A minibinder for the edge of a bacterial beta sheet

An exposed beta strand poses a double chemical problem. Its backbone amides and carbonyls need partners in the proper register, while the side chains around it, some oily and some polar, need a surface that repays the water they lose. The target here, the bacterial UPF0102 protein VU01_11964, offered such a strand beside a helix. All the structures and binding effects below were computed rather than measured, and could be mistaken.

Target sequence: MLRKIELSGEQTPASGMKTPNPGKDSRKATGRSGEDLAVQYLEQQGYIILERNYRLRIGEVDIIARDEEYLVFIEVKTRRSRRFGSPFEAVDIRKQQQIFKIAAAYLHGKELPVRFDVVAVHLNGQDVRVEVLKNAFEGCG

Starting binder sequence: MRRRREVEVVELTKKGDTATLTVTHVDDGGNPDTFTVEVSLKEYKRLMRNFRPLFRLVFRRAR

Here is the predicted structure of the unmutated complex.
Amino acid sequence: MLRKIELSGEQTPASGMKTPNPGKDSRKATGRSGEDLAVQYLEQQGYIILERNYRLRIGEVDIIARDEEYLVFIEVKTRRSRRFGSPFEAVDIRKQQQIFKIAAAYLHGKELPVRFDVVAVHLNGQDVRVEVLKNAFEGCG
Amino acid sequence: MRRRREVEVVELTKKGDTATLTVTHVDDGGNPDTFTVEVSLKEYKRLMRNFRPLFRLVFRRAR
């Protein structure tokens, strides 16, 4: 089903808000990362971002967030090339093990429901594609 | 693990003088639900500068 939607919210209730500075937006747009897009998407979906680029000696996880009752550890994959794979690429086992160890350390013995998500961001200059796979792999089985 | 994974795909694609927003949600039973809208080039350019309005639209339609 195809519908035509006019996204001119600038003319409705938000018209009194400051619009982004075109120069600053242009500079931010050219420097925007796939991680930044992932964060914007996740926040809009109701995730509460707790950490970005959380590093321990054993590794790094891109985003730690809460989604409802879950503490969620999120790997972000960004592609900018014309090389195409499936909509999702598996996180390699070594990275999964690193993220699992980071999750165990972050929990510090607490018993919270834990989930591992993957966000894939494809940026092609003219196109944007964001793919989210909830519960992409098991860390506590 | 018995729970199937949920997938959501959000895609904004420009082809010539038109642009299309497509949102696909696959529930844990594997059932797809797809939403497609045409976006004017004016709105496309605005959305490419700031993704928050795009993601807000996705949230309303995908949930």
């Amino acid at each position: 089903m195809l519908r035509k939607i006019e996204l001119s919210g600038e003319q409705t209730p938000a018209s009194g808000m400051k619009t982004p500075n075109p120069g600053k937006d242009s500079r931010k747009a050219t420097g925007r990362s796939g991680e930044d897009l992932a964060v914007q998407y996740l926040e809009q979906q109701g995730y509460i971002i707790l950490e970005r680029n959380y590093r321990l000696r054993i590794g790094e996880v891109d985003i730690i967030a809460r989604d409802e009752e879950y503490l969620v550890f999120i790997e972000v994959k960004t592609r900018r090339s014309r090389r195409f794979g499936s909509p999702f690429e598996a996180v390699d086992i070594r990275k999964q093990q690193q993220i699992f160890k980071i999750a165990a350390a972050y929990l510090h013995g607490k018993e919270l429901p834990v989930r591992f998500d993957v966000v894939a961001v494809h940026l092609n200059g003219q196109d944007v594609r964001v793919e989210v796979l909830k519960n992409a792999f098991e860390g506590c089985g | 693990m018995r729970r199937r994974r949920e997938v959501e795909v959000v895609e904004l694609t420009k082809k010539g003088d038109t642009a299309t927003l497509t949102v696909t949600h696959v529930d844990d039973g594997g059932n797809p639900d797809t939403f497609t809208v045409e976006v004017s080039l004016k709105e496309y350019k605005r959305l490419m500068r700031n993704f928050r309005p795009l993601f807000r639209l996705v949230f309303r339609r995908a949930r």

In the starting model, the first strand of the 63-residue binder paired with the target from D127 to K134, and its second helix lay against target L37, Q40, Y41, Q44 and Q45. Each variant was made from the best design so far. Residues belong to the binder unless marked as the target's.

The first variant, V9→I, enlarged a strand residue resting on target R129 and E131. It was flagged as making little difference to predicted affinity and was not kept. Isoleucine met the same partners in a shifted pose, apparently gaining nothing overall from its extra carbon.

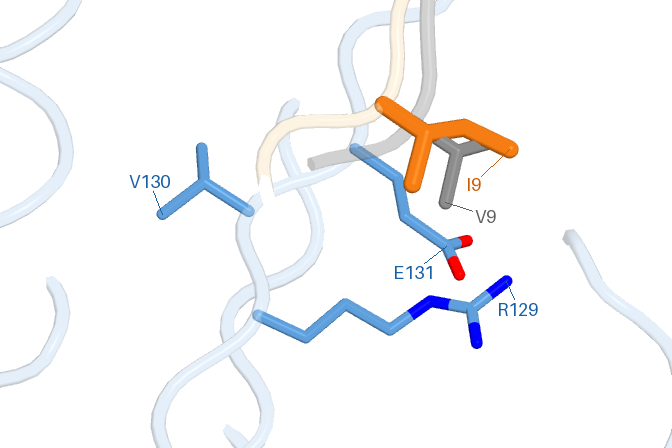
V9→I beside target R129, V130 and E131, with the old side chain gray, the new one orange and target residues blue. These views use one predicted model apiece and draw its polar contacts as dashes; only those that persist from model to model count as bonds in the text.

L12→Q came with R56→Y. L12 had backbone hydrogen bonds and side-chain contact with target V128, and R56 lay against target Q44. The pair left the modelled hold far looser, with no reliable placement of the binder. A polar amide may suit the valine poorly, though the tyrosine could share the blame.

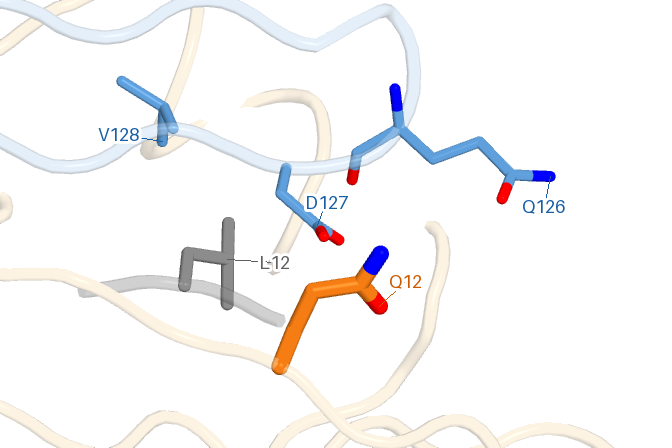
L12→Q, overlaid on the earlier pose, with target Q126, D127 and V128.

E11→M and E43→F replaced two binder glutamates, the first salt-bridged to target R129 and the second touching target L7. In this model the binder appeared far worse at binding. No dependable complex emerged, and the lost charge pair was one plausible cause.

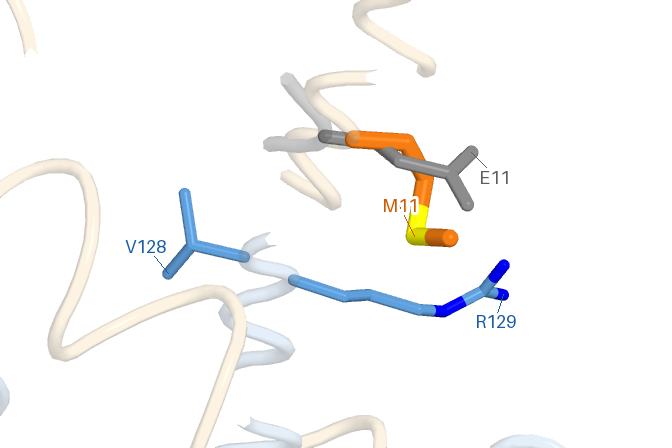
E11→M, overlaid on the earlier pose, with target V128 and R129.

Next came R5→E with E8→D. R5 lay along target L133, N135 and A136, while E8 hydrogen-bonded to target Y41 and paired with the backbone of target V132. This variant was predicted to underperform the start by a wide margin. Its position was uncertain, and either the charge reversal or aspartate's shorter reach might have been responsible.

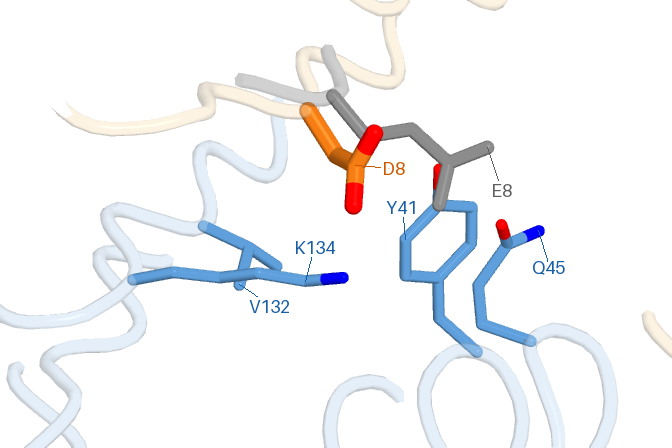
E8→D with target Y41, Q45, V132 and K134.

L12→R and F51→A changed two residues that met target V128, with F51 also touching target L37. The prediction flagged a large affinity loss and gave no settled pose. Adding a charge while removing a ring probably disrupted this shared hydrophobic patch.

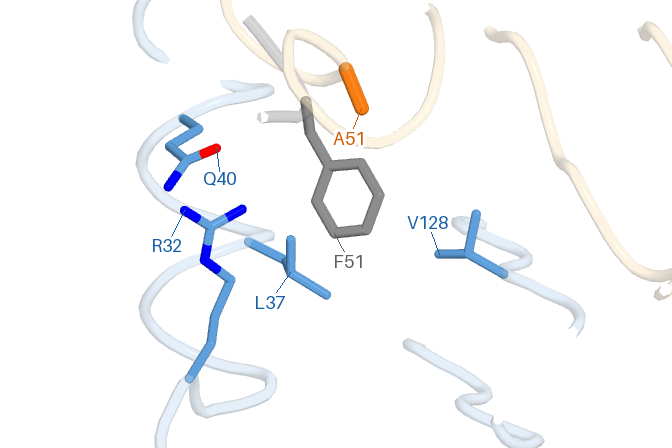
F51→A, overlaid on the earlier pose, with target R32, L37, Q40 and V128.

M48→Y was paired with V58→I. M48 only grazed target G125, Q126 and V128, as V58 did target Y41 and Q45. The computed hold became far looser, and the binder could not be placed with confidence. Such light contacts did not explain the loss, although larger side chains might have crowded the helices.

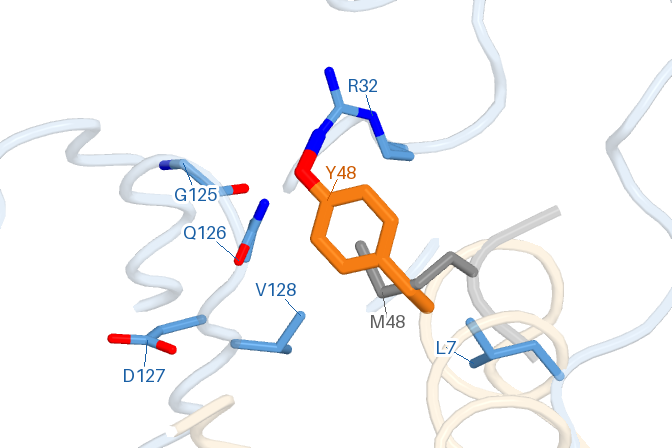
M48→Y with target L7, R32 and G125 through V128.

V10→I altered a residue whose backbone paired with target V130. The modelled binder appeared better at binding, and this became the best design so far. I10 kept the pairing and reached target Y41, although contacts of V7 with target F88 and V37 with target I5 were lost. Isoleucine retains the beta branching that suits a strand, and its added carbon probably filled space against the ring.

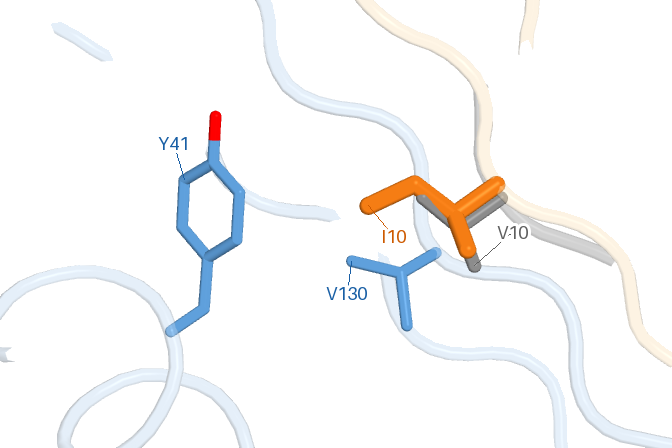
V10→I with target Y41 and V130.

On that background, V9→I was combined with L57→R. V9 still rested on target R129 and E131, and L57 had no persistent target partner. The variant fell far short of the best design so far in predicted binding. The pose shifted, E11 lost its salt bridge to target R129, and F55 left target Q40 and V130. Since V9→I alone had been neutral, the arginine was the likelier cause, perhaps by disturbing the binder's own helix packing.

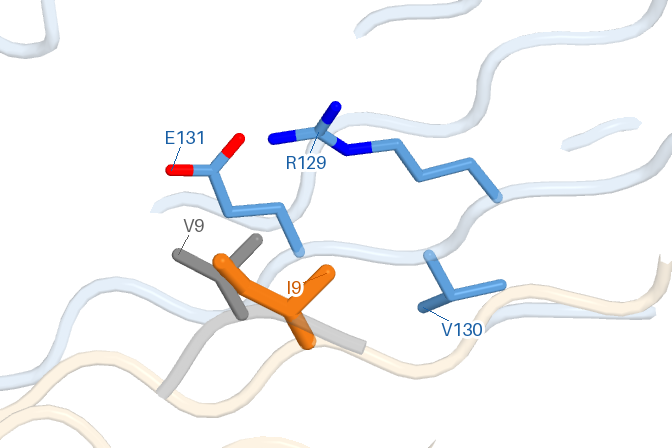
V9→I with target R129, V130 and E131.

E8→A and K42→Y changed the hydrogen-bond partner of target Y41 and a lysine with no lasting target contact. A large affinity loss was predicted, with no trustworthy pose. Both variants altering E8 had now fared badly, suggesting that glutamate's reach to the tyrosine mattered, though neither tested it alone.

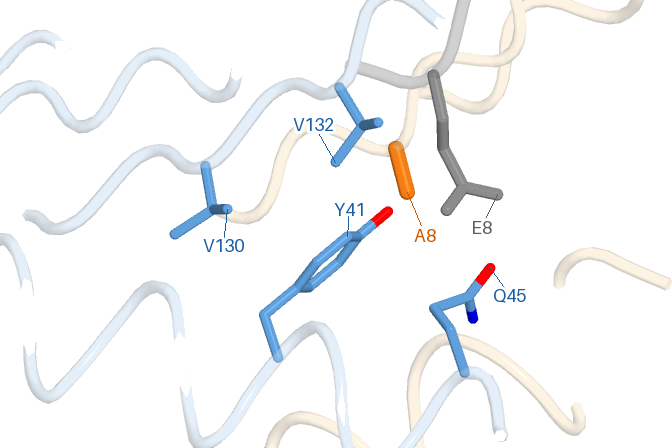
E8→A with target Y41, Q45, V130 and V132.

F51→G, by itself, removed the ring lying on target L37 and V128. It left the predicted hold far looser and the binder without a defined position. Glycine offers no hydrophobic cover and tends to destabilize helices, so both packing and fold may have suffered.

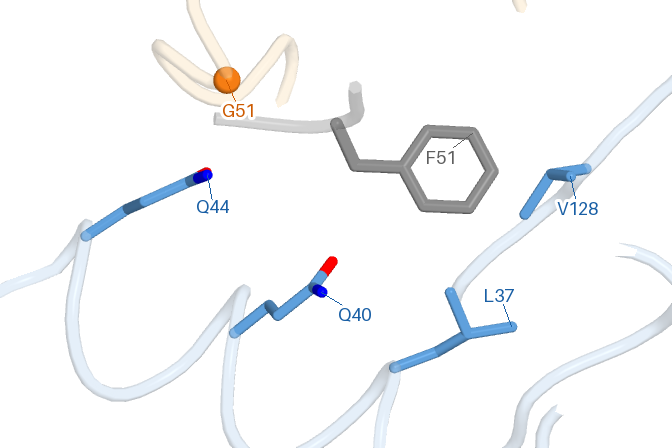
F51→G with target L37, Q40, Q44 and V128.

F59→L trimmed a helix residue resting on target Q45. In the model, the binder appeared worse at binding. Leucine only brushed target Q44 and Q45, and the pose shifted, bringing K14 against target Q126. The smaller side chain seemed unable to span the gap as well.

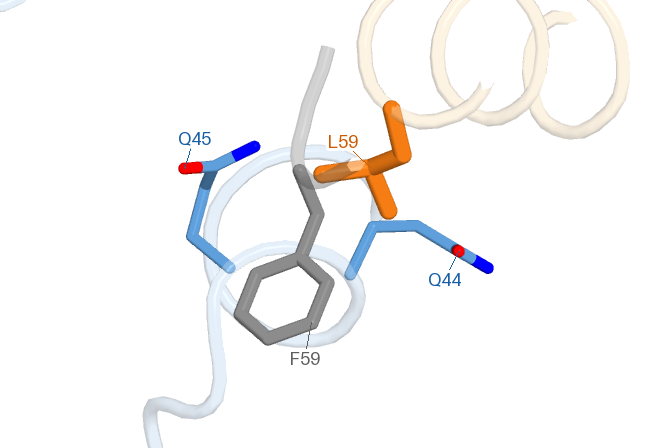
F59→L with target Q44 and Q45.

T13→V accompanied F51→P. T13 had touched target D127, and F51 target L37 and V128. The variant was computed to underperform the best design so far severely, and no pose was convincing. Proline removes both the ring and a backbone hydrogen-bond donor, which could account for the result without any contribution from the valine.

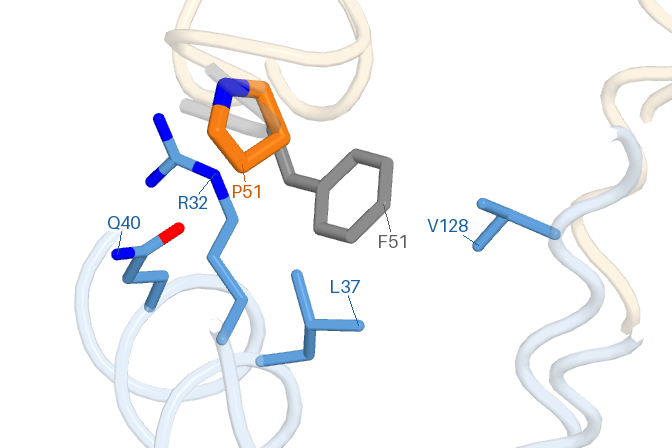
F51→P with target R32, L37, Q40 and V128.

R52→Y and R56→E replaced two helix arginines. R52 lay on target Q40 and formed a salt bridge with target E43, whereas R56 by now only skimmed target Q44. The prediction flagged a loss of affinity. Y52 kept the contact with target Q40 but lost the salt bridge, and E56 remained peripheral. Making this helix more negative near a target glutamate was probably unfavorable.

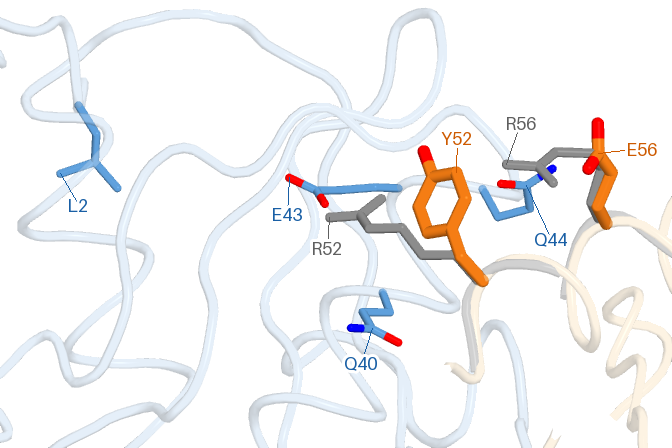
R52→Y and R56→E with target L2, Q40, E43 and Q44.

V7→L was tried with F59→K. V7 scarcely reached target V132 and L133, and F59 rested on target Q45. Together they tightened the predicted hold, and both were carried forward. L7 now packed against target L133. K59 kept the contact with target Q45 and hydrogen-bonded to the backbone of target Q44, while the F55 backbone gained a bond to target Q45 and K14 met target Q126. Lysine offers reach and a donor that leucine at 59 had lacked, but either replacement could have driven the gain.

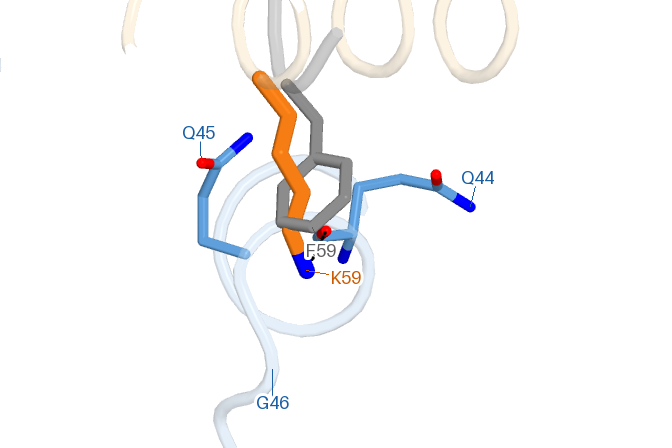
F59→K with target Q44, Q45 and G46.

V9→I was then made alone on the new background, where valine still touched target R129 and E131. The modelled binder appeared no better or worse at binding, so valine stayed. I9 kept those partners, and R5 lost a hydrogen bond to the backbone of target N135. These flexible, charged neighbors apparently offered no pocket to fill.

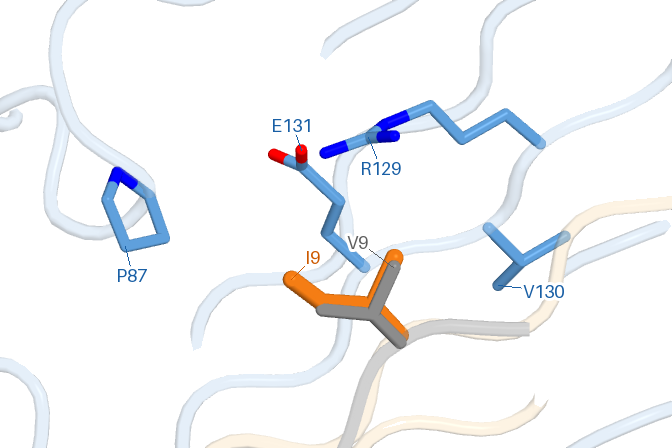
V9→I with target P87, R129, V130 and E131.

L7→E put a carboxylate where the binder's leucine met target L133. This variant trailed the best design so far by a long way in predicted binding and had no reliable pose. Stripping water from a charge against a hydrophobic side chain was the likely cost.

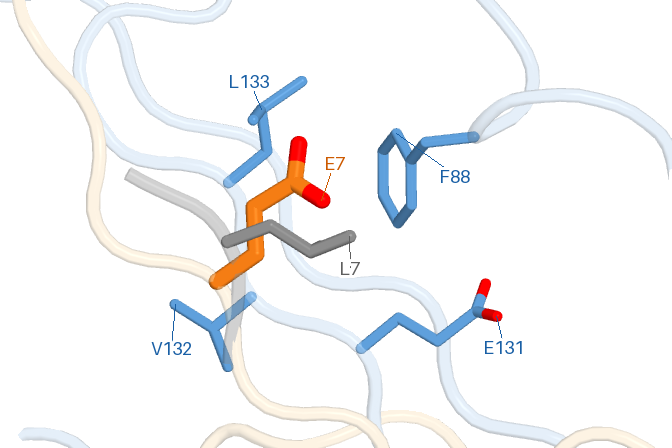
L7→E, overlaid on the earlier pose, with target F88, E131, V132 and L133.

R3→P and R56→A replaced a loop arginine lying on target N135 and the helix arginine that skimmed target Q44. The prediction flagged an affinity gain, and both were kept. P3 nestled against target Y70, R115 and N135, with a backbone hydrogen bond to the last, while A56 stayed marginal. F51 gained contact with target R32, although R4, K14 and F55 each gave up an interaction. Proline may have stiffened the loop and supplied a compact packing surface, but alanine favors helices and may also have helped.

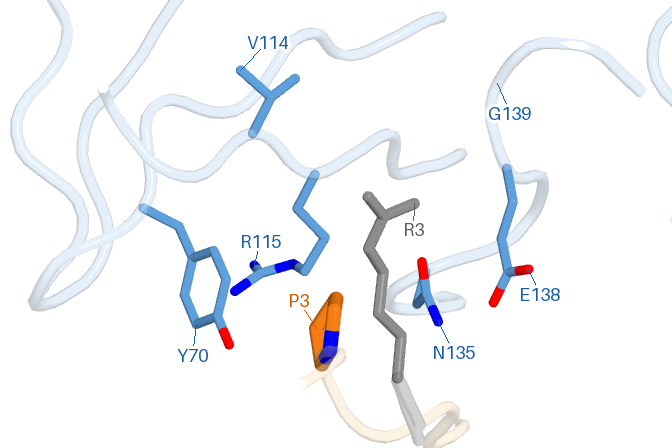
R3→P with target Y70, R115, N135 and their neighbors.

V9→I was combined with F51→G, at positions touching target R129 and E131, and target R32, L37 and V128, respectively. The computed hold was far looser, with no credible placement. Given how each replacement had behaved alone, the glycine was very probably responsible.

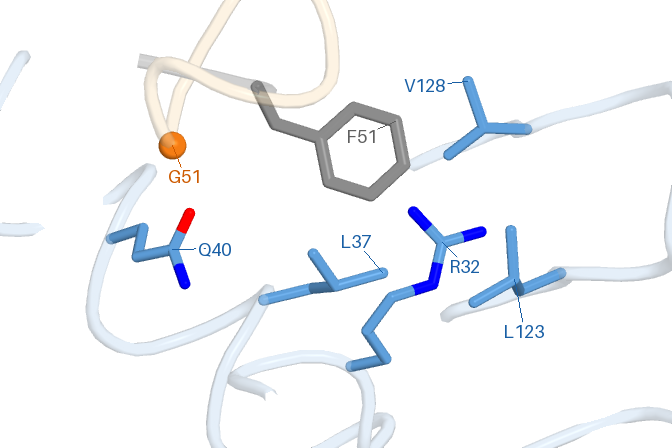
F51→G, overlaid on the earlier pose, with target R32, L37, Q40, L123 and V128.

K14→R, at a residue whose backbone bonded to target D127, was also paired with F51→G, which took the ring from the same patch. In this model the binder appeared far worse at binding, and its position was unresolved. Arginine evidently could not make up for the missing phenylalanine, and its own effect remained unknown.

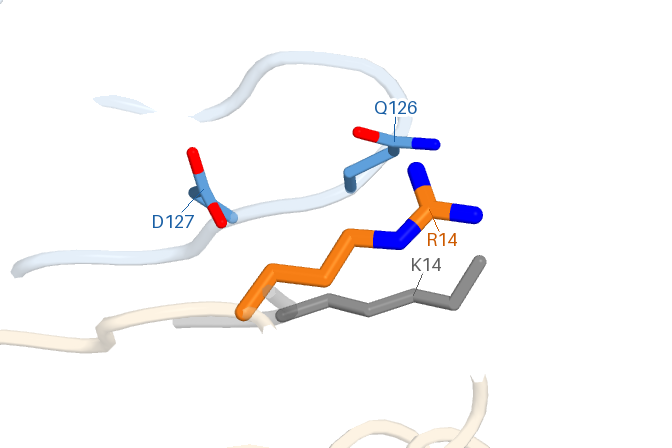
K14→R, overlaid on the earlier pose, with target Q126 and D127.

The best design overall carried R3→P, V7→L, V10→I, R56→A and F59→K. It was predicted to bind far better than the start, with a confidently modelled interface.

Final binder sequence: MRPRRELEVIELTKKGDTATLTVTHVDDGGNPDTFTVEVSLKEYKRLMRNFRPLFALVKRRAR

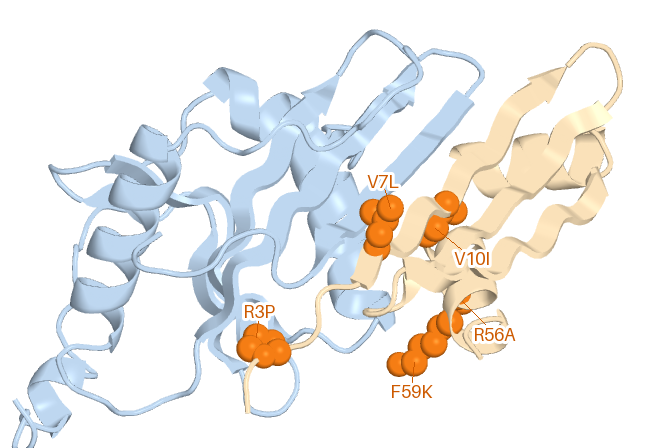
The final complex, with the target pale blue, the binder pale orange and side chains that differ from the start as orange spheres.

For this target, the predictions favor a strand that pairs through positions 6, 8, 10 and 12 with target K134, V132, V130 and V128. That strand does best with aliphatic side chains facing hydrophobic partners: isoleucine at 10 against target Y41, the only gain isolated by a single replacement, leucine at 7 against target L133, and probably leucine at 12. Beside it they favor a helix with phenylalanine at 51 covering target L37 and V128. F55 spans target Q40, Y41, Q44 and V130, though it was never varied.

Around that core, on the less certain evidence of paired replacements, the predictions favor glutamates at 8 and 11 for target Y41 and R129, arginine at 52 for target E43, lysine at 59 for the backbone of target Q44, and proline at 3 near target Y70. They give no reward for isoleucine over valine at 9. They argue against removing the ring at 51, an acid at 7 and leucine at 59, and more tentatively against polar residues at 12, arginine at 57 and added bulk at 48 and 58 together.